The target is dihydroorotate dehydrogenase from Planctomycetota.

Target sequence: MSVLIVGGDHLGSIPKELSKLGATRIDHVTGRDNRGIRNGIPEGMDLVILLHDYVNHNITHKVKKEAQARNVPIIFARRSWSSIHEKLSCFRITDGKKRLVE

Starting minibinder sequence: PSAEEKIEMVASNENNRRILREILAEVEGASDEVKRMFKNGLSFLVERARRAGRPPTKDEIRDTFMQVLMNAPGVSDDLEKILWEKILRIQ

Computed backbone of the complex, before any changes:
Amino acid sequence: MSVLIVGGDHLGSIPKELSKLGATRIDHVTGRDNRGIRNGIPEGMDLVILLHDYVNHNITHKVKKEAQARNVPIIFARRSWSSIHEKLSCFRITDGKKRLVE
Amino acid sequence: PSAEEKIEMVASNENNRRILREILAEVEGASDEVKRMFKNGLSFLVERARRAGRPPTKDEIRDTFMQVLMNAPGVSDDLEKILWEKILRIQ
């Protein structure tokens, strides 16, 4: 499962916790440099996580449009594992091989 | 429960109750699917509060409606910005 994280400068334990749930690729675009997003979401992403304290409306709108065009689910969360894990639990996320959370 | 009853269960202060009413009013002009998604977000917060035995926190309210907004199809750019700004005013 491939995850794109948008926002935040430092992710702390988030990448390790995602790997424990089956993430095999984790790409990160910081909240201050979204050039990778200007050309669209990378190919093969299964999930987008937006860290809402670190993104503005314009970036969020662009990511929403790109993700919806590719049928990639979006998690809008705070920069903490507890927030991300809660959102994964509340909005059932299924990749082609594994569920992150029930 | 009615929408007003759900708002009372979710929001412990008048500022937040006012904002939730405004959000629901703003989506009245949107598609039936978008209206249903926002109403379902409110119901989700009610169930979360029941399960937790406490009202939702401001972060839980904001995060839920941002999640709904991120997945709402066909929302105009103007409406999206209005909803975004209202959700951020939840205290």
């Amino acid at each position: 499962m491939s995850v794109l994280i948008v926002g935040g400068d430092h992710l702390g334990s988030i990448p390790k916790e995602l790997s424990k749930l089956g993430a095999t690729r984790i790409d990160h675009v910081t909240g201050r440099d979204n050039r990778g997003i200007r050309n669209g979401i990378p190919e093969g992403m299964d999930l987008v996580i937006l860290l809402h304290d670190y993104v503005n409306h314009n970036i969020t709108h662009k990511v929403k449009k790109e993700a919806q065009a590719r049928n990639v689910p979006i998690i809008f969360a705070r920069r903490s594992w507890s927030s991300i894990h809660e959102k994964l639990s509340c909005f059932r996320i299924t990749d082609g091989k594994k569920r992150l959370v029930e | 429960p009615s929408a007003e009853e759900k708002i009372e269960m979710v929001a412990s202060n008048e500022n937040n109750r006012r904002i939730l009413r405004e959000i629901l009013a703003e989506v009245e002009g949107a598609s039936d699917e978008v209206k249903r998604m926002f109403k379902n977000g409110l119901s989700f917060l009610v169930e979360r509060a029941r399960r937790a035995g406490r009202p939702p926190t401001k972060d839980e309210i904001r995060d839920t409606f941002m999640q709904v907004l991120m997945n709402a199809p066909g929302v105009s750019d103007d409406l999206e910005k209005i909803l975004w700004e209202k959700i951020l005013r939840i205290q």

All structures and binding effects here are computed and would need confirming by experiment.

## Position 63: serine

What does D to S at binder position 63 do? It is expected to enhance affinity, and this variant becomes the working design. On helix 4, aspartate hydrogen-bonds to target H52 and rests against K87. Serine instead hydrogen-bonds to K87 through both side chain and backbone, and the binder shifts. A small, neutral polar group may fit better here.

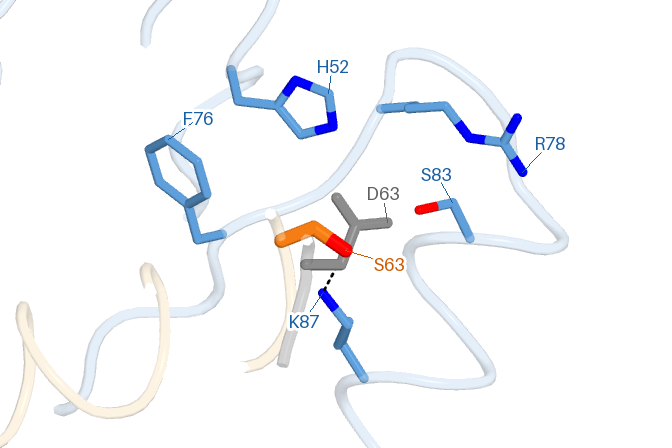
D to S at position 63, with the old side chain gray, the new one orange, and target H52, F76, R78, S83 and K87 blue. Only one of the repeated predictions is pictured each time, with dashes for its possible hydrogen bonds; the text counts only contacts that most of the models share.

## Position 48: lysine

Does R to K at position 48 matter? Predicted affinity is about the same, so arginine stays. Both helix 3 side chains form a salt bridge with target E86, suggesting that charge matters more than arginine's extra packing.

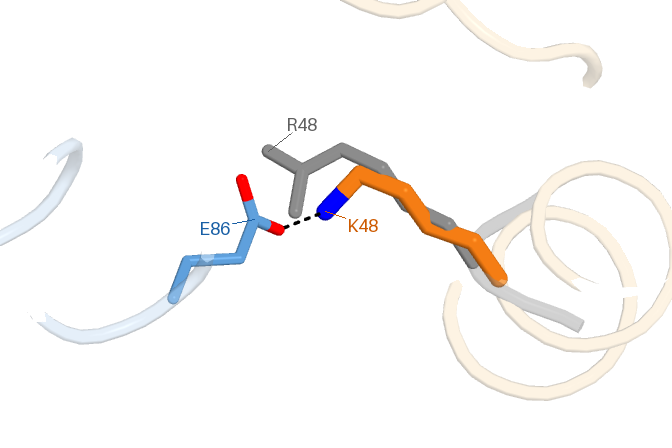
R to K at position 48, beside target E86.

## Position 84: phenylalanine

How does W to F at position 84 fare? The variant is predicted to bind more tightly and is carried forward. On helix 5, tryptophan touches target N56, H57 and T60, while phenylalanine keeps only H57. However, binder S63 gains a hydrogen bond to the target F76 backbone, so the smaller ring may let the binder settle better.

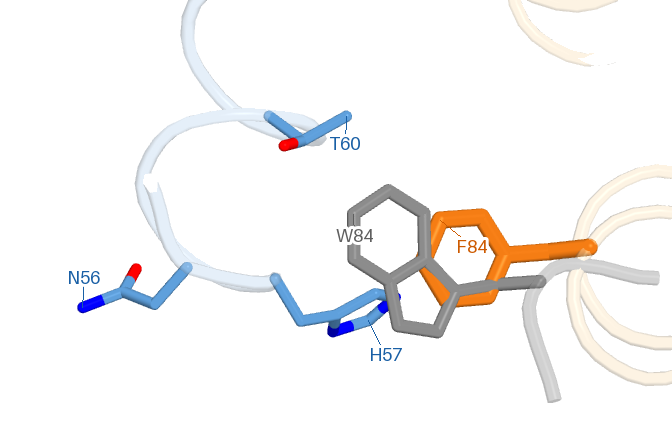
W to F at position 84, near target N56, H57 and T60.

## Position 67: isoleucine

What follows from Q to I at position 67? Predicted affinity is far lower, and glutamine stays. From helix 4, it lies against target I75 and K87 and hydrogen-bonds to the backbone of F76 and K87. Isoleucine's side chain cannot make such bonds, which may be why the variant cannot be placed reliably.

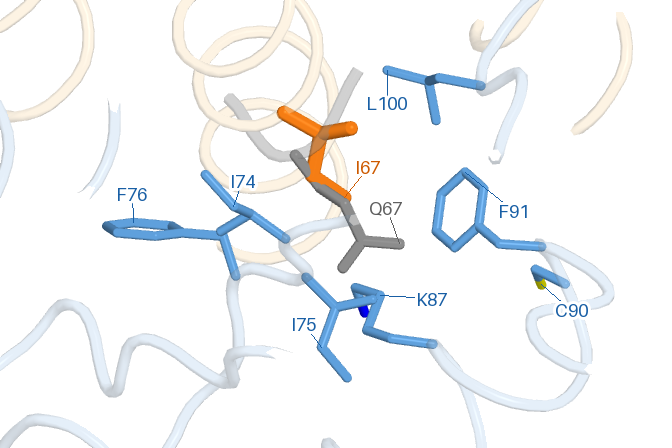
Q to I at position 67, with target residues including I75, F76 and K87.

## Position 84: tyrosine

Does F to Y at position 84 make a difference? It is predicted to be tolerated without real gain, so the working design keeps phenylalanine. Either ring contacts target H57, and the added hydroxyl finds no evident partner.

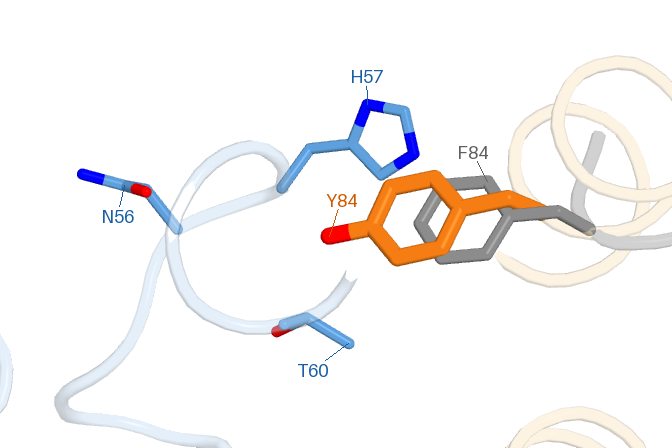
F to Y at position 84, near target N56, H57 and T60.

## Positions 63 and 67

What about S to F at position 63 with Q to W at position 67? The pair is expected to reduce affinity and is dropped. Phenylalanine trades serine's hydrogen bonds for packing against target H52, F76, A77, R78 and K87. Tryptophan touches target I75, F91 and L100, bonding to the backbone of I74 instead of F76 and K87. The binder shifts, bringing its E60 near target E86 and its R62 near target R78. Lost bonds and like-charge repulsion may outweigh the added packing.

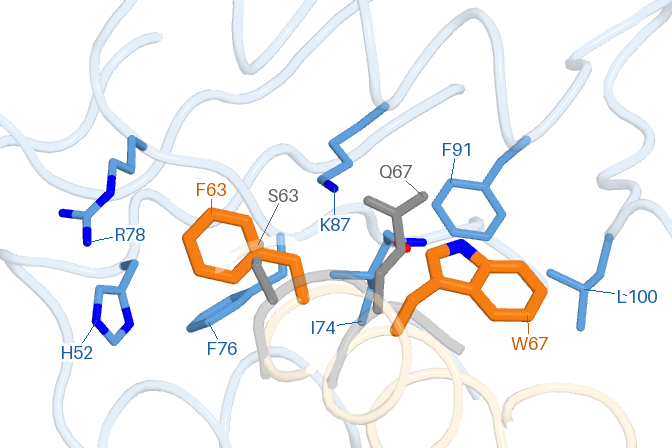
S to F at position 63 and Q to W at position 67, with target residues including H52, I74, F76 and K87.

## Positions 77 and 80

How does helix 5 take D to E at position 77 with E to S at position 80? The combination is predicted to be highly damaging, and neither is kept. Binder D77 only grazes target K65, but binder E80 hydrogen-bonds to target H61 and forms a salt bridge with K64. The variant has no dependable bound structure. Losing E80 is the likelier cause, though this pair cannot establish that.

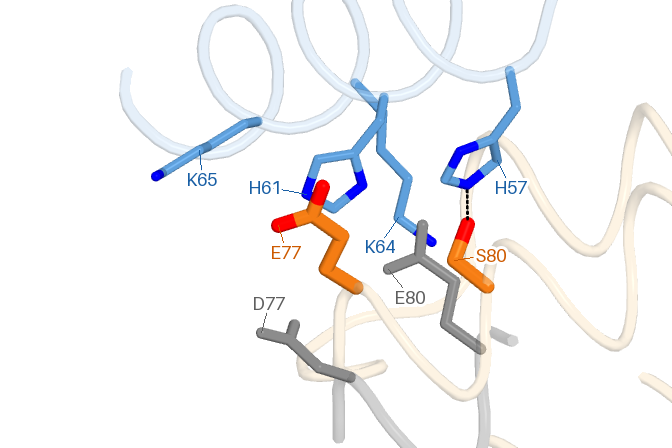
D to E at position 77 and E to S at position 80, near target H57, H61, K64 and K65.

## Positions 67 and 84

What if Q to I at position 67 accompanies F to Y at position 84? This variant is predicted to bind much more weakly and is set aside. In a shifted complex, isoleucine touches target F76, K87 and L100 without glutamine's hydrogen bonds, while tyrosine keeps target H57 and adds T60. The earlier single substitutions point to isoleucine as the main liability.

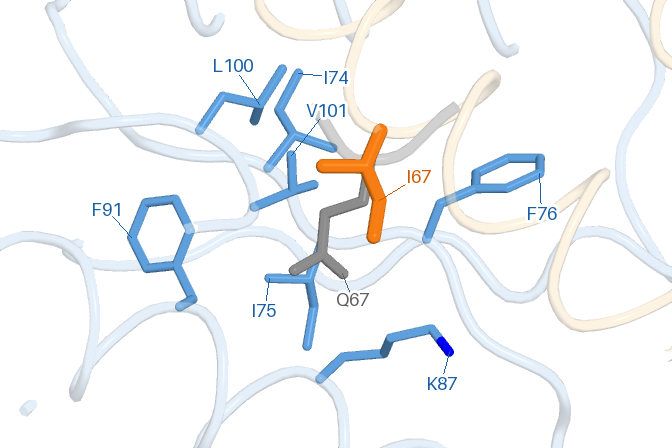
Q to I at position 67, with target residues including F76, K87 and L100.

## Position 70: glycine

What is the effect of M to G at position 70? It is expected to reduce affinity sharply, so methionine remains. This helix 4 side chain nestles against target L50, T60, K64 and I74. Glycine removes that largely hydrophobic packing and may also loosen the helix, and no convincing binding arrangement emerges.

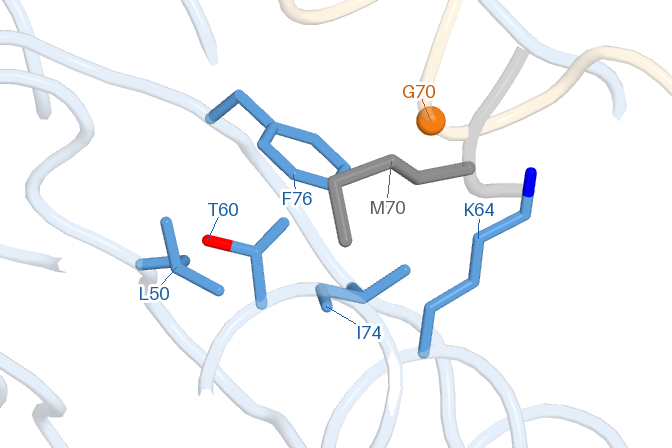
M to G at position 70, among target L50, T60, K64, I74 and F76.

## Position 80: aspartate

Does E to D at position 80 change anything? Predicted affinity is lower, and glutamate is retained. Aspartate preserves the salt bridge with target K64 but loses the packing there and the hydrogen bond to H61, and the binder moves. Reach appears to matter even when charge is conserved.

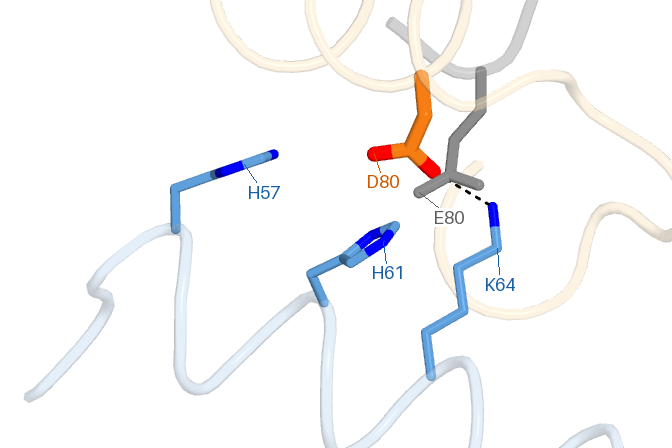
E to D at position 80, near target H57, H61 and K64.

## Position 63: aspartate

What happens with S to D at position 63, now that the binder carries F84? The reversal is predicted to be severely damaging, so serine stays. Its hydrogen bonds to target F76 and K87 give way to an uncertain placement. The starting design does dock with aspartate, suggesting that its cost depends on the residue at position 84.

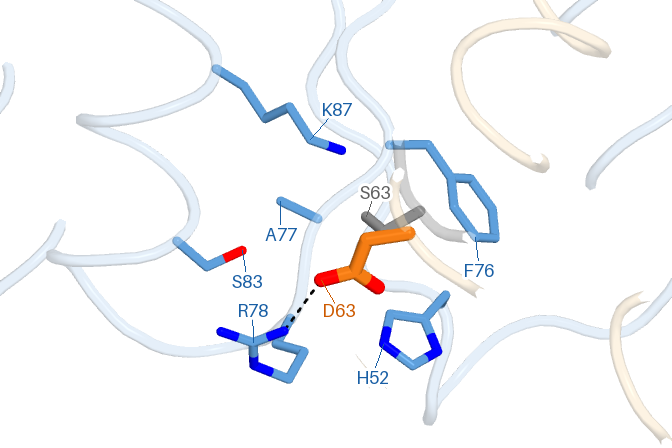
S to D at position 63, with target residues including H52, F76 and K87.

## Position 63: histidine

And S to H at position 63? Predicted binding is far weaker, leaving the working design unchanged. Histidine leans on target H52, F76 and R78 but makes none of serine's hydrogen bonds, and binder Q67 loses its bond to the target K87 backbone. Bulk seems a poor replacement for these polar links.

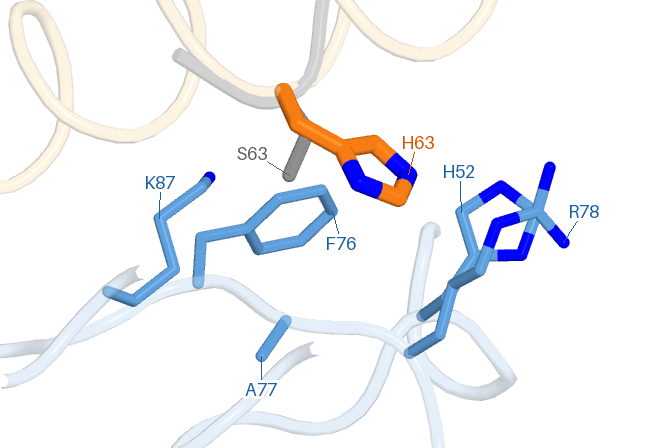
S to H at position 63, near target H52, F76, A77, R78 and K87.

## Positions 36 and 71

How do R to I at position 36 and N to D at position 71 fare together? The variant is predicted to bind more weakly and is not adopted. Position 36, on helix 3, has no lasting target contact either way. On helix 4, asparagine hydrogen-bonds to the target I74 backbone, whereas aspartate only brushes Q68 and I74. The binder shifts and its F44 loses its packing. Losing the amide donor could explain this, but neither substitution is tested alone.

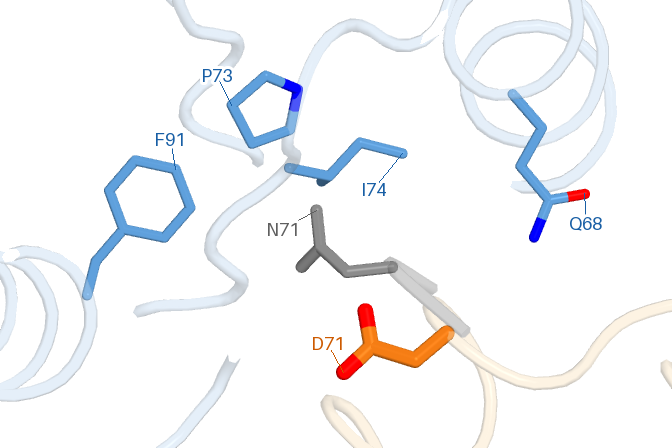
N to D at position 71, near target Q68, P73, I74 and F91.

## Position 44: isoleucine

What does F to I at position 44 bring? It is expected to reduce affinity and is discarded. Phenylalanine extends from helix 3 to target E86, C90 and I93, while isoleucine makes no consistent contact. The branched side chain is hydrophobic too, but probably lacks the ring's reach.

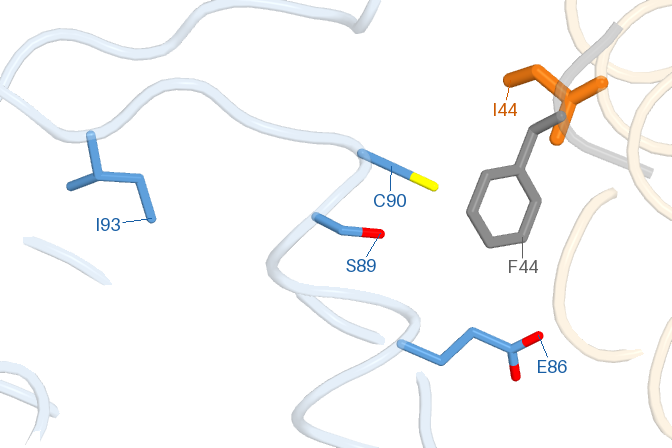
F to I at position 44, near target E86, S89, C90 and I93.

## Position 69: tryptophan

How does the binder respond to L to W at position 69? Predicted affinity falls steeply, so leucine stays. This helix 4 residue hardly meets target K64, yet tryptophan leaves no trustworthy model of the complex. The contacts do not explain this, though the large ring might disturb the binder's own fold.

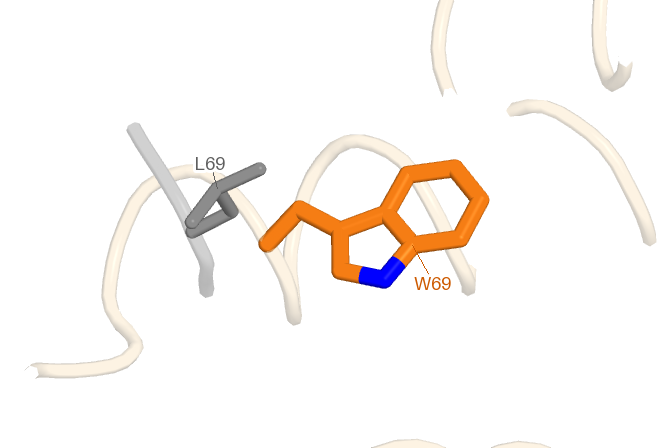
L to W at position 69, with no target residue close enough to be drawn.

## Positions 37 and 44

What comes of M to K at position 37 with F to Y at position 44? The pair is predicted to be strongly advantageous, and both helix 3 substitutions enter the working design. Where methionine has no stable contact, lysine forms a salt bridge with target D95. Tyrosine keeps the ring against target C90 and I93 and adds a hydrogen bond to E86. Binder M66 and L88 also gain packing against target V55. Both substitutions plausibly complement acidic target groups, but their contributions cannot be separated.

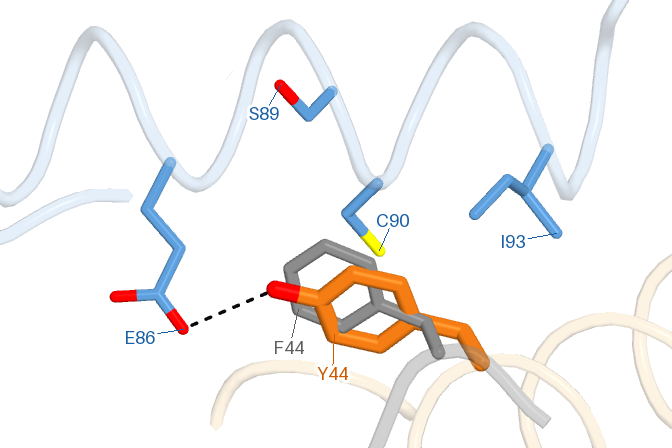
F to Y at position 44, near target E86, S89, C90 and I93.

## What this target wants

The best design overall carries K37, Y44, S63 and F84, and its predicted affinity is far higher than the starting design's.

Final sequence: PSAEEKIEMVASNENNRRILREILAEVEGASDEVKRKFKNGLSYLVERARRAGRPPTKDEIRSTFMQVLMNAPGVSDDLEKILFEKILRIQ

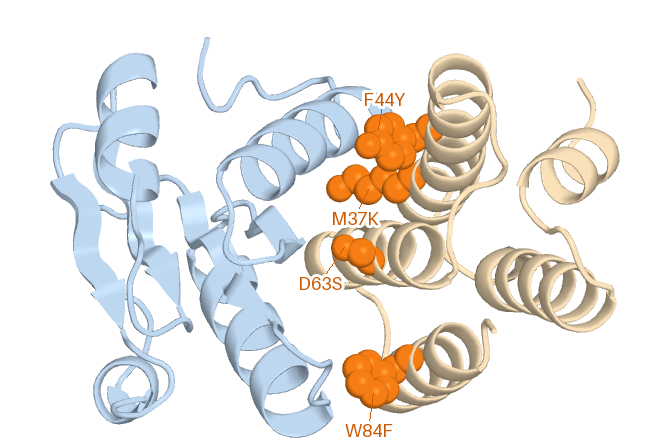
The final complex, with the target pale blue, the binder pale orange and side chains that differ from the start as orange spheres.

On binder helix 4, the predictions favor neutral hydrogen-bonding side chains facing the target backbone at I74, F76 and K87: a small serine at 63, glutamine at 67 and probably asparagine at 71. Beside them, binder M70 supplies hydrophobic packing.

On helix 3, they favor an aromatic ring at 44, best as tyrosine combined with lysine at 37 to engage target E86 and D95. Either arginine or lysine serves at 48. On helix 5, they favor glutamate at 80, long enough to reach target H61, and phenylalanine or tyrosine over tryptophan at 84.

The predictions argue against aspartate or large rings at 63, isoleucine at 44 or 67, tryptophan at 69, glycine at 70 and a shorter side chain at 80. At positions 63 and 67 especially, extra packing is not expected to make up for lost hydrogen bonds.